Side-chain swaps in a minibinder against a CdiI immunity protein

The target is a bacterial CdiI immunity protein domain-containing protein.

Target sequence: MLVSKESNSMDFDHDHYEKLYPELRQFFGGYFHQDWAYIYNWQGEPPSFQVVVRDFKTNNSQAIVAQVTQELEQFIADHLTLEDDWDLGEIVNHKLLSCIYAPGLGLTYRQWLTEILTILQD

Starting binder sequence: MEELTEEERRREALERHLHVRSILGLVKAAIDNTDPATLNEEERELYEEMKRLVALTEEAVAEGKDKEAAAYAEEALYLFFRFMRLHHERLQ

Predicted complex (target, then binder):
Amino acid sequence: MLVSKESNSMDFDHDHYEKLYPELRQFFGGYFHQDWAYIYNWQGEPPSFQVVVRDFKTNNSQAIVAQVTQELEQFIADHLTLEDDWDLGEIVNHKLLSCIYAPGLGLTYRQWLTEILTILQD
Amino acid sequence: MEELTEEERRREALERHLHVRSILGLVKAAIDNTDPATLNEEERELYEEMKRLVALTEEAVAEGKDKEAAAYAEEALYLFFRFMRLHHERLQ
């Protein structure tokens, strides 16, 4: 029951996210995959997604960073009325190819996305 | 112009493959970090189904069945969110 209901909803929207947020999807898939915490030297500190975002800014062209920033801003705006943060997390992980569990960082998914945008715009 | 080139198709396939592996890592971590004694009946059903879907996903990956692996992985990810929401909200 639960799986069928959610699965059908996700299937109808898959091309939509690929067309609207292609560079954002590559950003999340490349930087926030299952091994994201292992590819950085944390020197005994907890992993920091903020460091990952700053690394992305340093290692990519200004044009790529600007496009990801624009797409994230648009994504947040397009989902502003989505009240259930768990549903937002499902979209981010299913459609934007992320594998972050934001509550494990002490954040909602909206807080996590907003902080990433703040760093990208800095 | 609007059609995907062969290179773009390969990139998208790689993205999906990496995403399947990432889903596996996330769901397996949730399974491994869960004390079964804390589960109610509904949570236990989700927990067991996630374990079965992980096994099916891993088998499909090993056999190179990319579409089946992706379908199993996405179903596991749906159950992961349902499980974590239910379990997390109950133990608050």
């Amino acid at each position: 029951m639960l799986v069928s209901k959610e699965s059908n909803s996700m299937d109808f929207d898959h091309d939509h996210y690929e067309k609207l947020y292609p560079e954002l999807r590559q950003f999340f898939g490349g930087y926030f995959h299952q091994d994201w915490a292992y590819i950085y030297n944390w020197q005994g500190e907890p992993p920091s997604f903020q460091v990952v975002v700053r690394d992305f800014k340093t290692n990519n062209s200004q044009a790529i960073v600007a496009q990801v920033t624009q797409e994230l801003e648009q994504f947040i705006a397009d989902h502003l009325t989505l009240e259930d943060d768990w549903d937002l997390g499902e979209i981010v992980n299913h459609k934007l190819l992320s594998c972050i569990y934001a509550p494990g960082l002490g954040l909602t998914y909206r807080q996590w996305l907003t902080e990433i945008l703040t760093i990208l715009q800095d | 112009m609007e059609e995907l080139t062969e290179e773009e198709r390969r990139r998208e396939a790689l993205e999906r493959h990496l995403h399947v592996r990432s889903i596996l890592g996330l769901v397996k971590a949730a399974i491994d970090n869960t004390d079964p004694a804390t589960l109610n009946e509904e949570e236990r059903e989700l927990y067991e189904e996630m374990k079965r879907l992980v096994a099916l996903t891993e088998e499909a990956v090993a056999e190179g069945k990319d579409k089946e692996a992706a379908a199993y992985a996405e179903e596991a990810l749906y159950l992961f969110f349902r499980f974590m929401r239910l379990h997390h909200e109950r133990l608050q």

Every structure and change in binding described here is a computational prediction, not an experimental observation.

1. Upon the swap p.Glu74Asp, the complex is predicted to form about as readily as with the starting design, which remains the baseline, the best design so far. Glu74, in the binder's third helix, only grazes target His94. The shorter aspartate keeps the negative charge and lies near the like charge of target Asp11, at no evident cost.

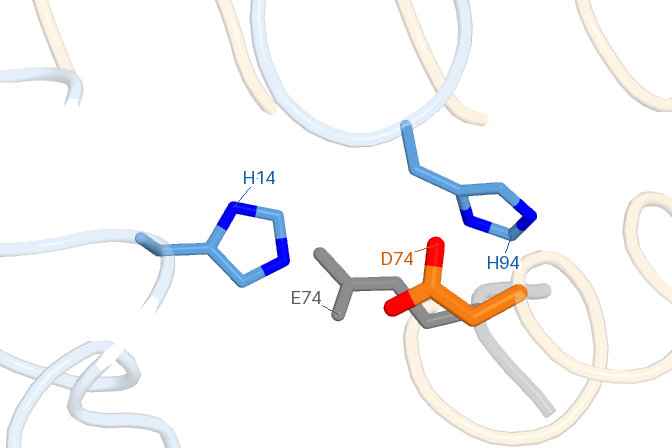
The p.Glu74Asp swap, with the old side chain in gray, the new one in orange, and target His14 and His94 in blue. Dashes in these pictures mark polar contacts in a single prediction; the text goes by what most predictions agree on, which may be fewer bonds.

2. The binder with p.His19Trp/p.Arg85Ile is predicted to underperform the baseline. Before the swaps, His19 in the binder's first helix rests on target Leu97, while Arg85 in its third helix forms a salt bridge with target Asp84 and lies against Trp86. Tryptophan adds bulk and isoleucine removes a charge, but the variant cannot be placed reliably on the target, and this round does not separate the effects.

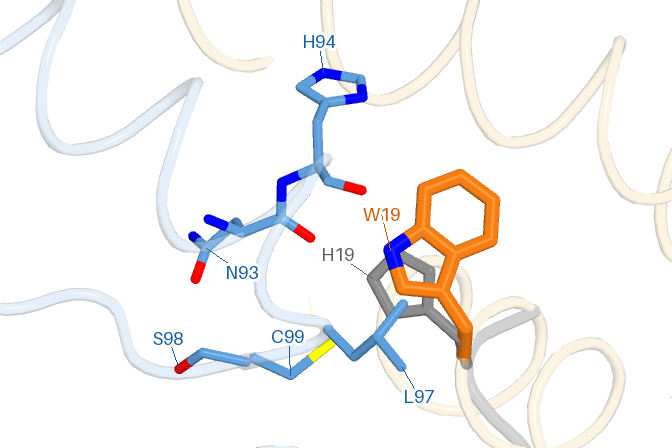
The p.His19Trp swap overlaid on the earlier design's pose, near target Asn93, His94, Leu97, Ser98 and Cys99.

3. Variant p.Arg85Met, modelled against the target, shows a loss in affinity. Methionine is long and flexible like arginine and could in principle still cover target Trp86, but it has no charge to pair with Asp84. No dependable binding arrangement emerges, so the missing salt bridge is only an inferred cause.

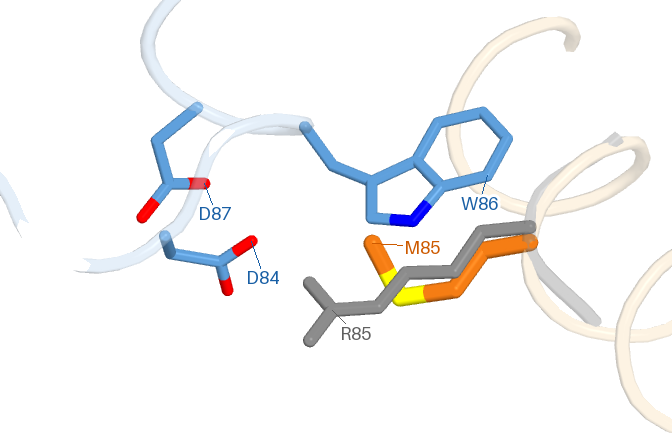
The p.Arg85Met swap overlaid on the earlier design's pose, with target Asp84, Trp86 and Asp87.

4. Benchmarked against the baseline, the p.Glu15Arg variant ranks far higher for predicted binding. Glu15, in the binder's first helix, scarcely reaches target Gln26, whereas arginine hydrogen-bonds to it and packs against target Gly29 and Leu97. The binder also shifts: its Leu4 meets target Glu18, and its Arg11 and Glu12 form salt bridges with target Glu23 and Arg25, respectively. Arginine probably suits this site because its long stem can pack while its tip donates hydrogen bonds. This variant becomes the baseline.

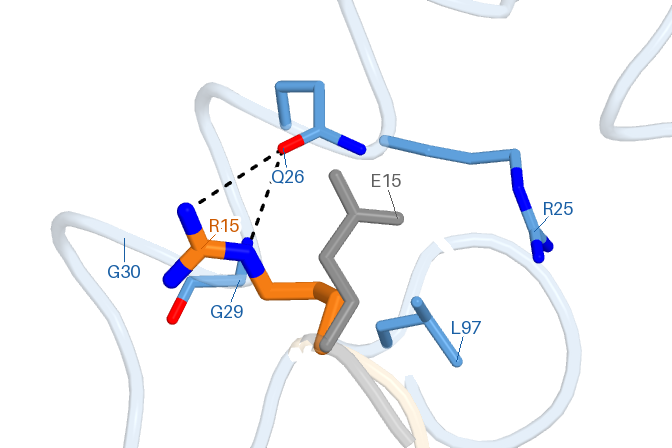
The p.Glu15Arg swap among target Arg25, Gln26, Gly29, Gly30 and Leu97.

5. The p.Glu12Lys/p.Met84Ser form of the binder is predicted to grip the target far less tightly than the baseline. Binder Glu12, in the first helix, pairs with target Arg25 while lying against the like-charged Glu18, and binder Met84, in the third, rests on target Tyr101. Lysine reverses a charge and serine gives up most of a nonpolar side chain. Either could be responsible, and the variant's position is too uncertain to reveal new contacts.

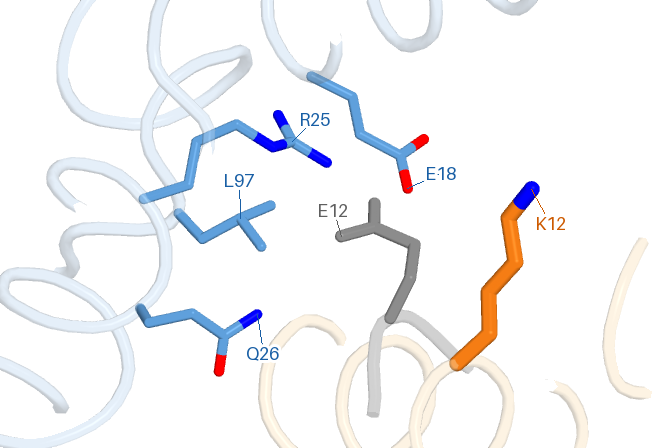
The p.Glu12Lys swap superimposed on the earlier design's pose, with target Glu18, Arg25, Gln26 and Leu97.

6. With p.Arg85Trp, the complex is expected to form far less readily than with the baseline. An aromatic ring might seem a good partner for target Trp86, but it cannot replace arginine's salt bridge to target Asp84, and its rigid bulk may fit poorly. The model finds no convincing placement for this binder.

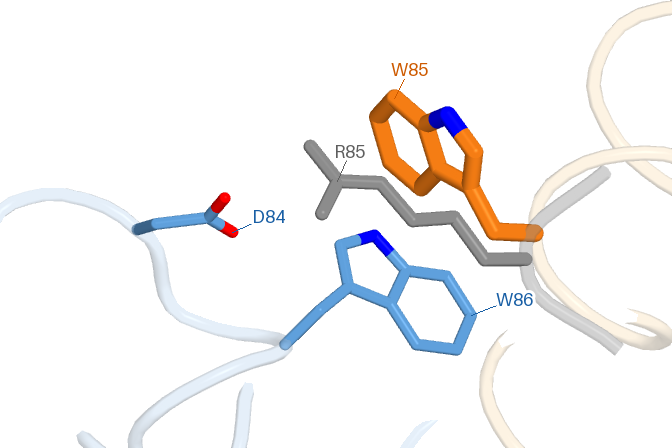
The p.Arg85Trp swap superimposed on the earlier design's pose, beside target Asp84 and Trp86.

7. The binder carrying p.Arg85Phe falls far short of the baseline in predicted binding. The smaller ring also leaves the complex poorly defined. Every uncharged replacement at binder position 85 has accompanied a loss, which suggests that this site needs a positive charge for target Asp84 as well as packing against Trp86.

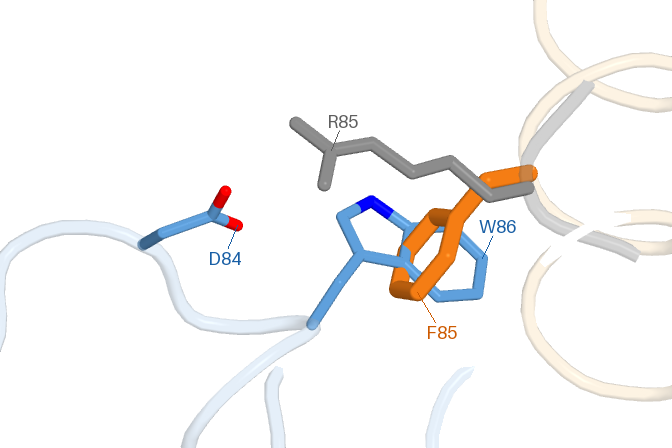
The p.Arg85Phe swap set on the earlier design's pose, beside target Asp84 and Trp86.

8. Variant p.His19Arg, assessed against the target, gives a loss in computed affinity. In the baseline, binder His19 hydrogen-bonds to the backbone of target Asn93 and Ser98 and leans on Leu97. Arginine keeps these contacts and also bonds to the backbone of target Leu97, but the binder moves. Its Arg85 gains a salt bridge to target Asp87, while its Leu4 leaves target Glu18 and its Arg11 leaves target Glu23 and Gln26. The longer side chain seems to gain locally at the expense of contacts farther away.

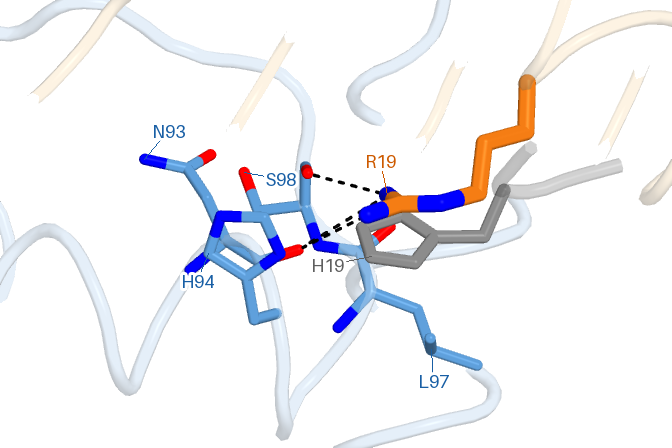
The p.His19Arg swap with target Asn93, His94, Leu97 and Ser98.

9. Compared with the baseline, the p.Gly25Phe variant ranks about equally for predicted binding. Gly25, in the binder's first helix, just brushes target Gln34, while phenylalanine lies against both Gln34 and Tyr38 of the target. There appears to be room for a ring, but the added packing brings no clear benefit, and the swap is not kept.

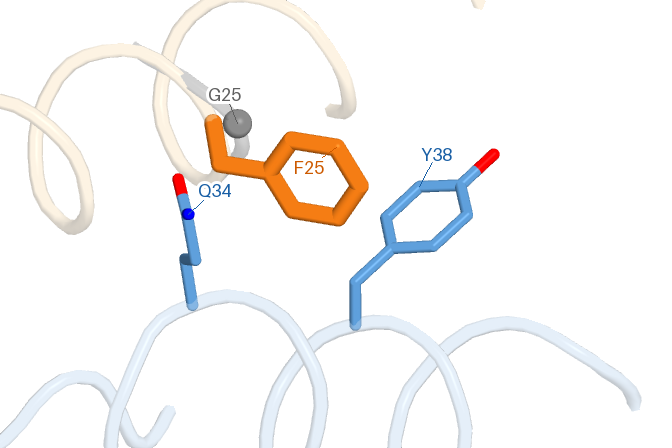
The p.Gly25Phe swap next to target Gln34 and Tyr38.

10. The p.Phe81Lys form is predicted to hold the target far less tightly than the baseline. Phe81, in the binder's third helix, nestles among target Trp86, Gly89, Glu90, Asn93 and Tyr109. The lysine variant has no trustworthy modelled position. A likely reason is that lysine lacks the ring's broad nonpolar face and carries a charge that is costly to bury, even near a glutamate.

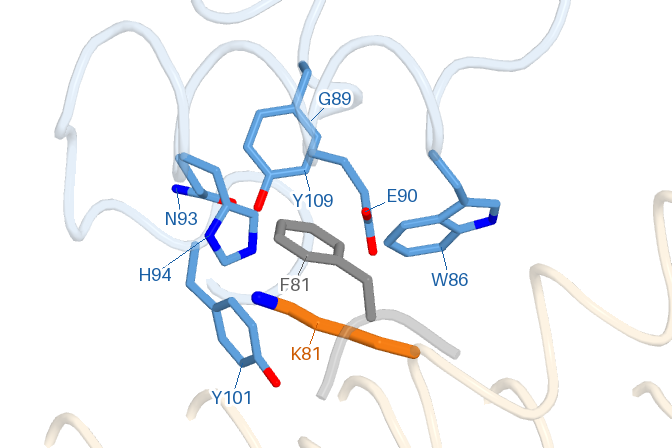
The p.Phe81Lys swap with target residues including Trp86, Gly89, Glu90, Asn93 and Tyr109.

11. Upon p.Leu26Lys/p.Tyr78Lys, the complex is predicted to form far less readily than with the baseline. Leu26, in the binder's first helix, touches target Cys99, and Tyr78, in its third, spans target Met10, Glu90 and His94. Both swaps put a charge where an uncharged side chain packs. The new contacts cannot be determined, and this round alone cannot divide the loss between the swaps.

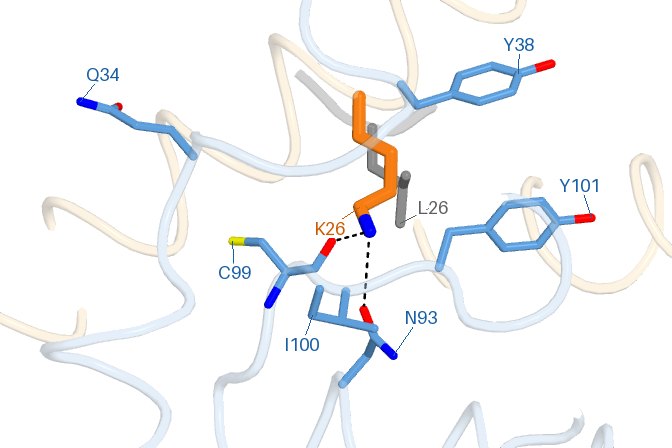
The p.Leu26Lys swap with target residues including Gln34, Tyr38, Cys99 and Tyr101.

12. The binder with p.Tyr78Leu underperforms the baseline in modelled binding. Leucine still meets target His94 but no longer reaches Met10 or Glu90. Elsewhere, binder Leu4 loses target Glu18, and binder Arg16 and Glu74 lose target His14. Nonpolar character alone appears insufficient here without tyrosine's reach.

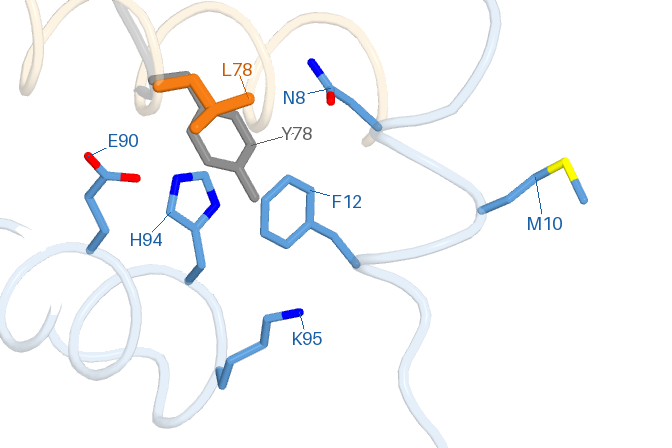
The p.Tyr78Leu swap with target residues including Met10, Phe12, Glu90 and His94.

13. Variant p.Tyr78Lys, evaluated against the target, shows a drop in predicted affinity. Like leucine, lysine retains only target His94 from tyrosine's partners, and binder Leu4 again parts from target Glu18. Similar results from such different side chains point to the missing tyrosine ring as the cause. The loss is smaller than in round 11, suggesting that p.Leu26Lys adds its own penalty there.

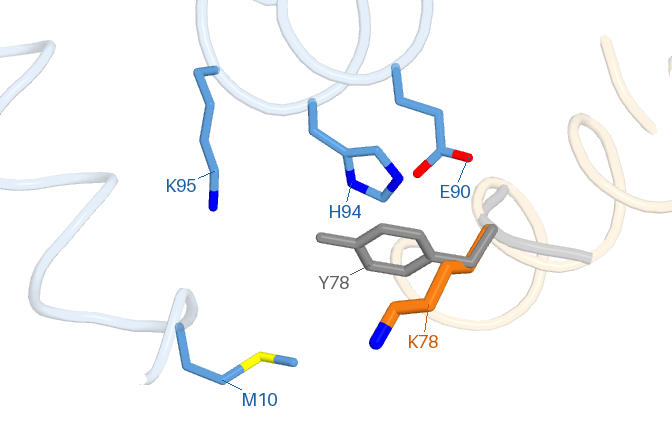
The p.Tyr78Lys swap with target Met10, Glu90, His94 and Lys95.

14. Set against the baseline, the p.Phe81Gln/p.His88Arg variant ranks far lower for predicted binding. Both original residues contact target Trp86 from the binder's third helix, and the variant yields no reliable complex. Losing the Phe81 ring is a plausible cause, given round 10, but a contribution from p.His88Arg cannot be excluded.

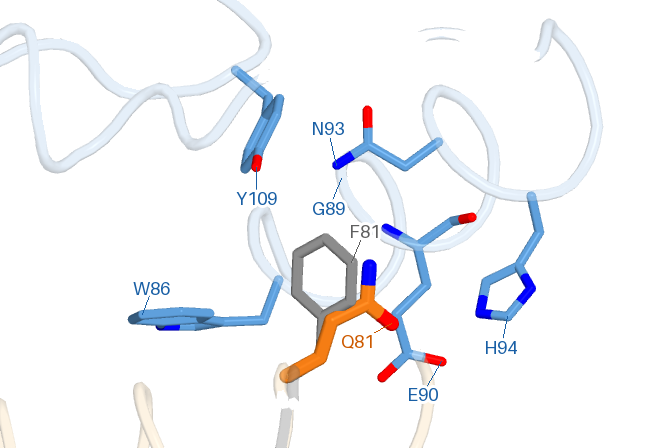
The p.Phe81Gln swap overlaid on the earlier design's pose, with target Trp86, Gly89, Glu90, Asn93, His94 and Tyr109.

15. The p.Glu12Arg/p.Glu49Met form is expected to grip the target far less tightly than the baseline. Binder Arg12 gives up glutamate's salt bridge to target Arg25 and finds no lasting partner. Binder Leu4, Arg11 and Arg16 also lose their packing with target Glu18, Gln26 and His14, respectively. Position 49, in the binder's second helix, has no persistent target contact before or after. Together with round 5, this hints that a positive charge near target Arg25 is unfavorable at position 12, although neither round isolates it.

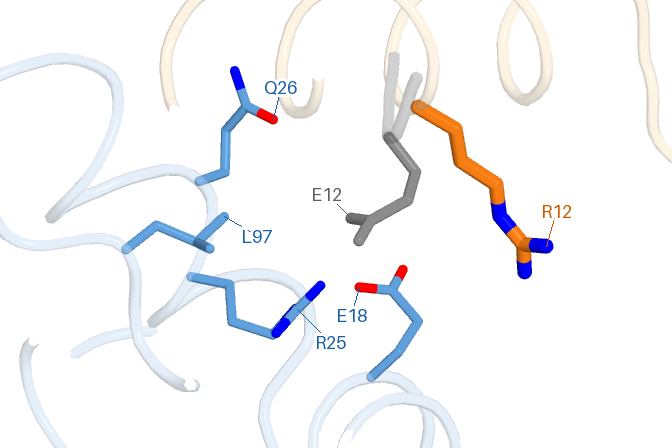
The p.Glu12Arg swap with target Glu18, Arg25, Gln26 and Leu97.

16. The binder with p.Glu12Val/p.Glu75Leu is predicted to outbind the baseline. Binder Val12 forgoes the salt bridge to target Arg25, but packs against target His14 and Glu18 without charge repulsion. In the binder's third helix, position 75 merely trades a glancing contact with target Leu2 for one with Val3. Binder Leu4 moves from target Glu18 to Asp15 and Lys19, binder Glu8 pairs with target Lys19, and binder Arg11 releases target Glu23 and Gln26. A neutral residue may suit a site flanked by opposite charges, though neither swap is tested alone. Both enter the baseline.

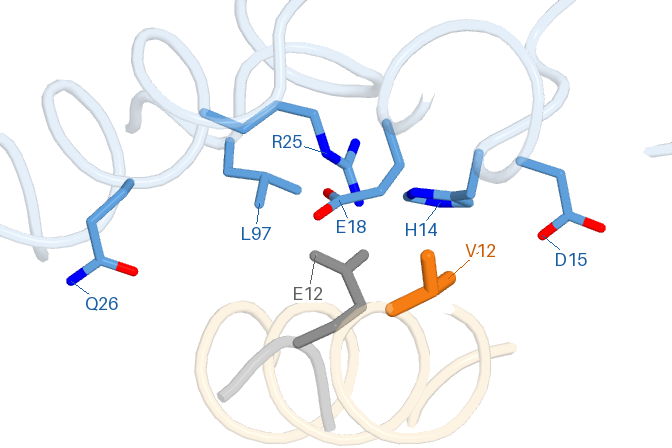
The p.Glu12Val swap with target residues including His14, Asp15, Glu18 and Arg25.

17. Variant p.His87Arg, modelled against the target, shows a gain in affinity and becomes the baseline. Neither histidine nor arginine at this position in the binder's third helix stays in contact with the target. Binder Phe81 regains the packing against target Trp86 seen in earlier designs, but direct contacts do not explain the gain.

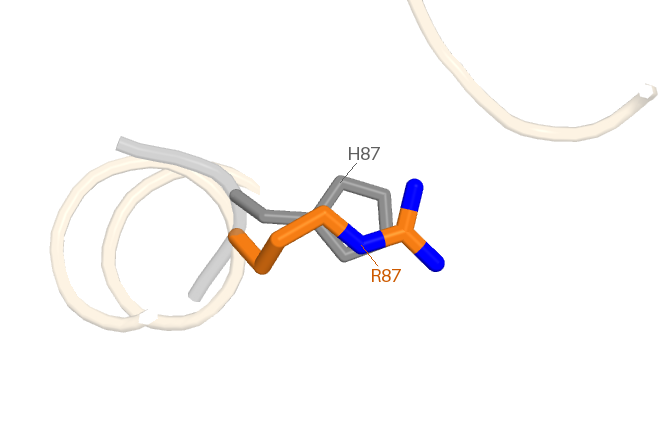
The p.His87Arg swap, with no target residue near enough to be drawn.

The best design of the series carries p.Glu12Val/p.Glu15Arg/p.Glu75Leu/p.His87Arg. It ranks far above the start for predicted binding, and its interface is modelled with confidence.

Final binder sequence: MEELTEEERRRVALRRHLHVRSILGLVKAAIDNTDPATLNEEERELYEEMKRLVALTEEAVAEGKDKEAAAYAELALYLFFRFMRLRHERLQ

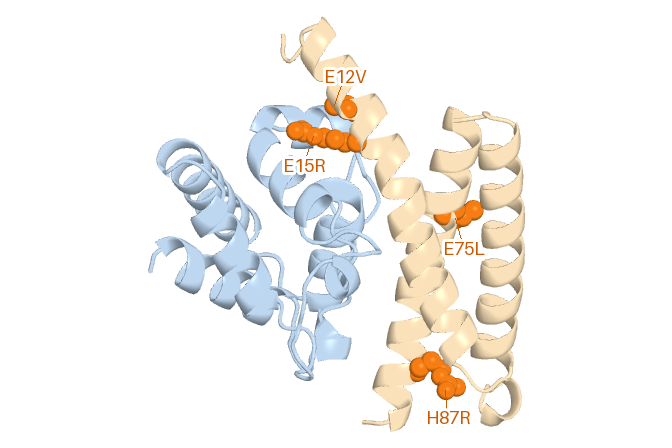
The whole final complex, with the target in pale blue, the binder in pale orange, and side chains that differ from the start as orange spheres.

The predictions favor a binder that engages this target through its first and third helices. On the first, they favor arginine at position 15, which in the final design hydrogen-bonds to target Gln26 and the Pro22 backbone, pairs with Glu18 and packs against Leu97. Histidine is preferred to arginine at binder position 19, beside target Asn93 and Leu97. A compact, neutral valine appears to suit binder position 12, at least alongside Leu75. Binder Leu4, Glu8, Arg11 and Arg16 extend the interface along the target helix that bears His14, Asp15, Glu18 and Lys19.

On the third helix, the predictions favor the ring of Phe81 among target Trp86, Asn93 and Tyr109, and the charge and long stem of Arg85 for target Asp84 and Trp86. Binder Phe80 and Met84 cover target Tyr101. Tyrosine is preferred at binder position 78, although it is not among the final design's main contacts, and arginine at position 87 seems to help indirectly.

The predictions argue against hydrophobic replacements for binder Arg85, against removing the rings at positions 78 and 81 and, less certainly, against positive charges at positions 12 and 26. They also give no reason to add contacts for their own sake, since the extra ones made by binder Arg19 and Phe25 bring no gain in predicted binding.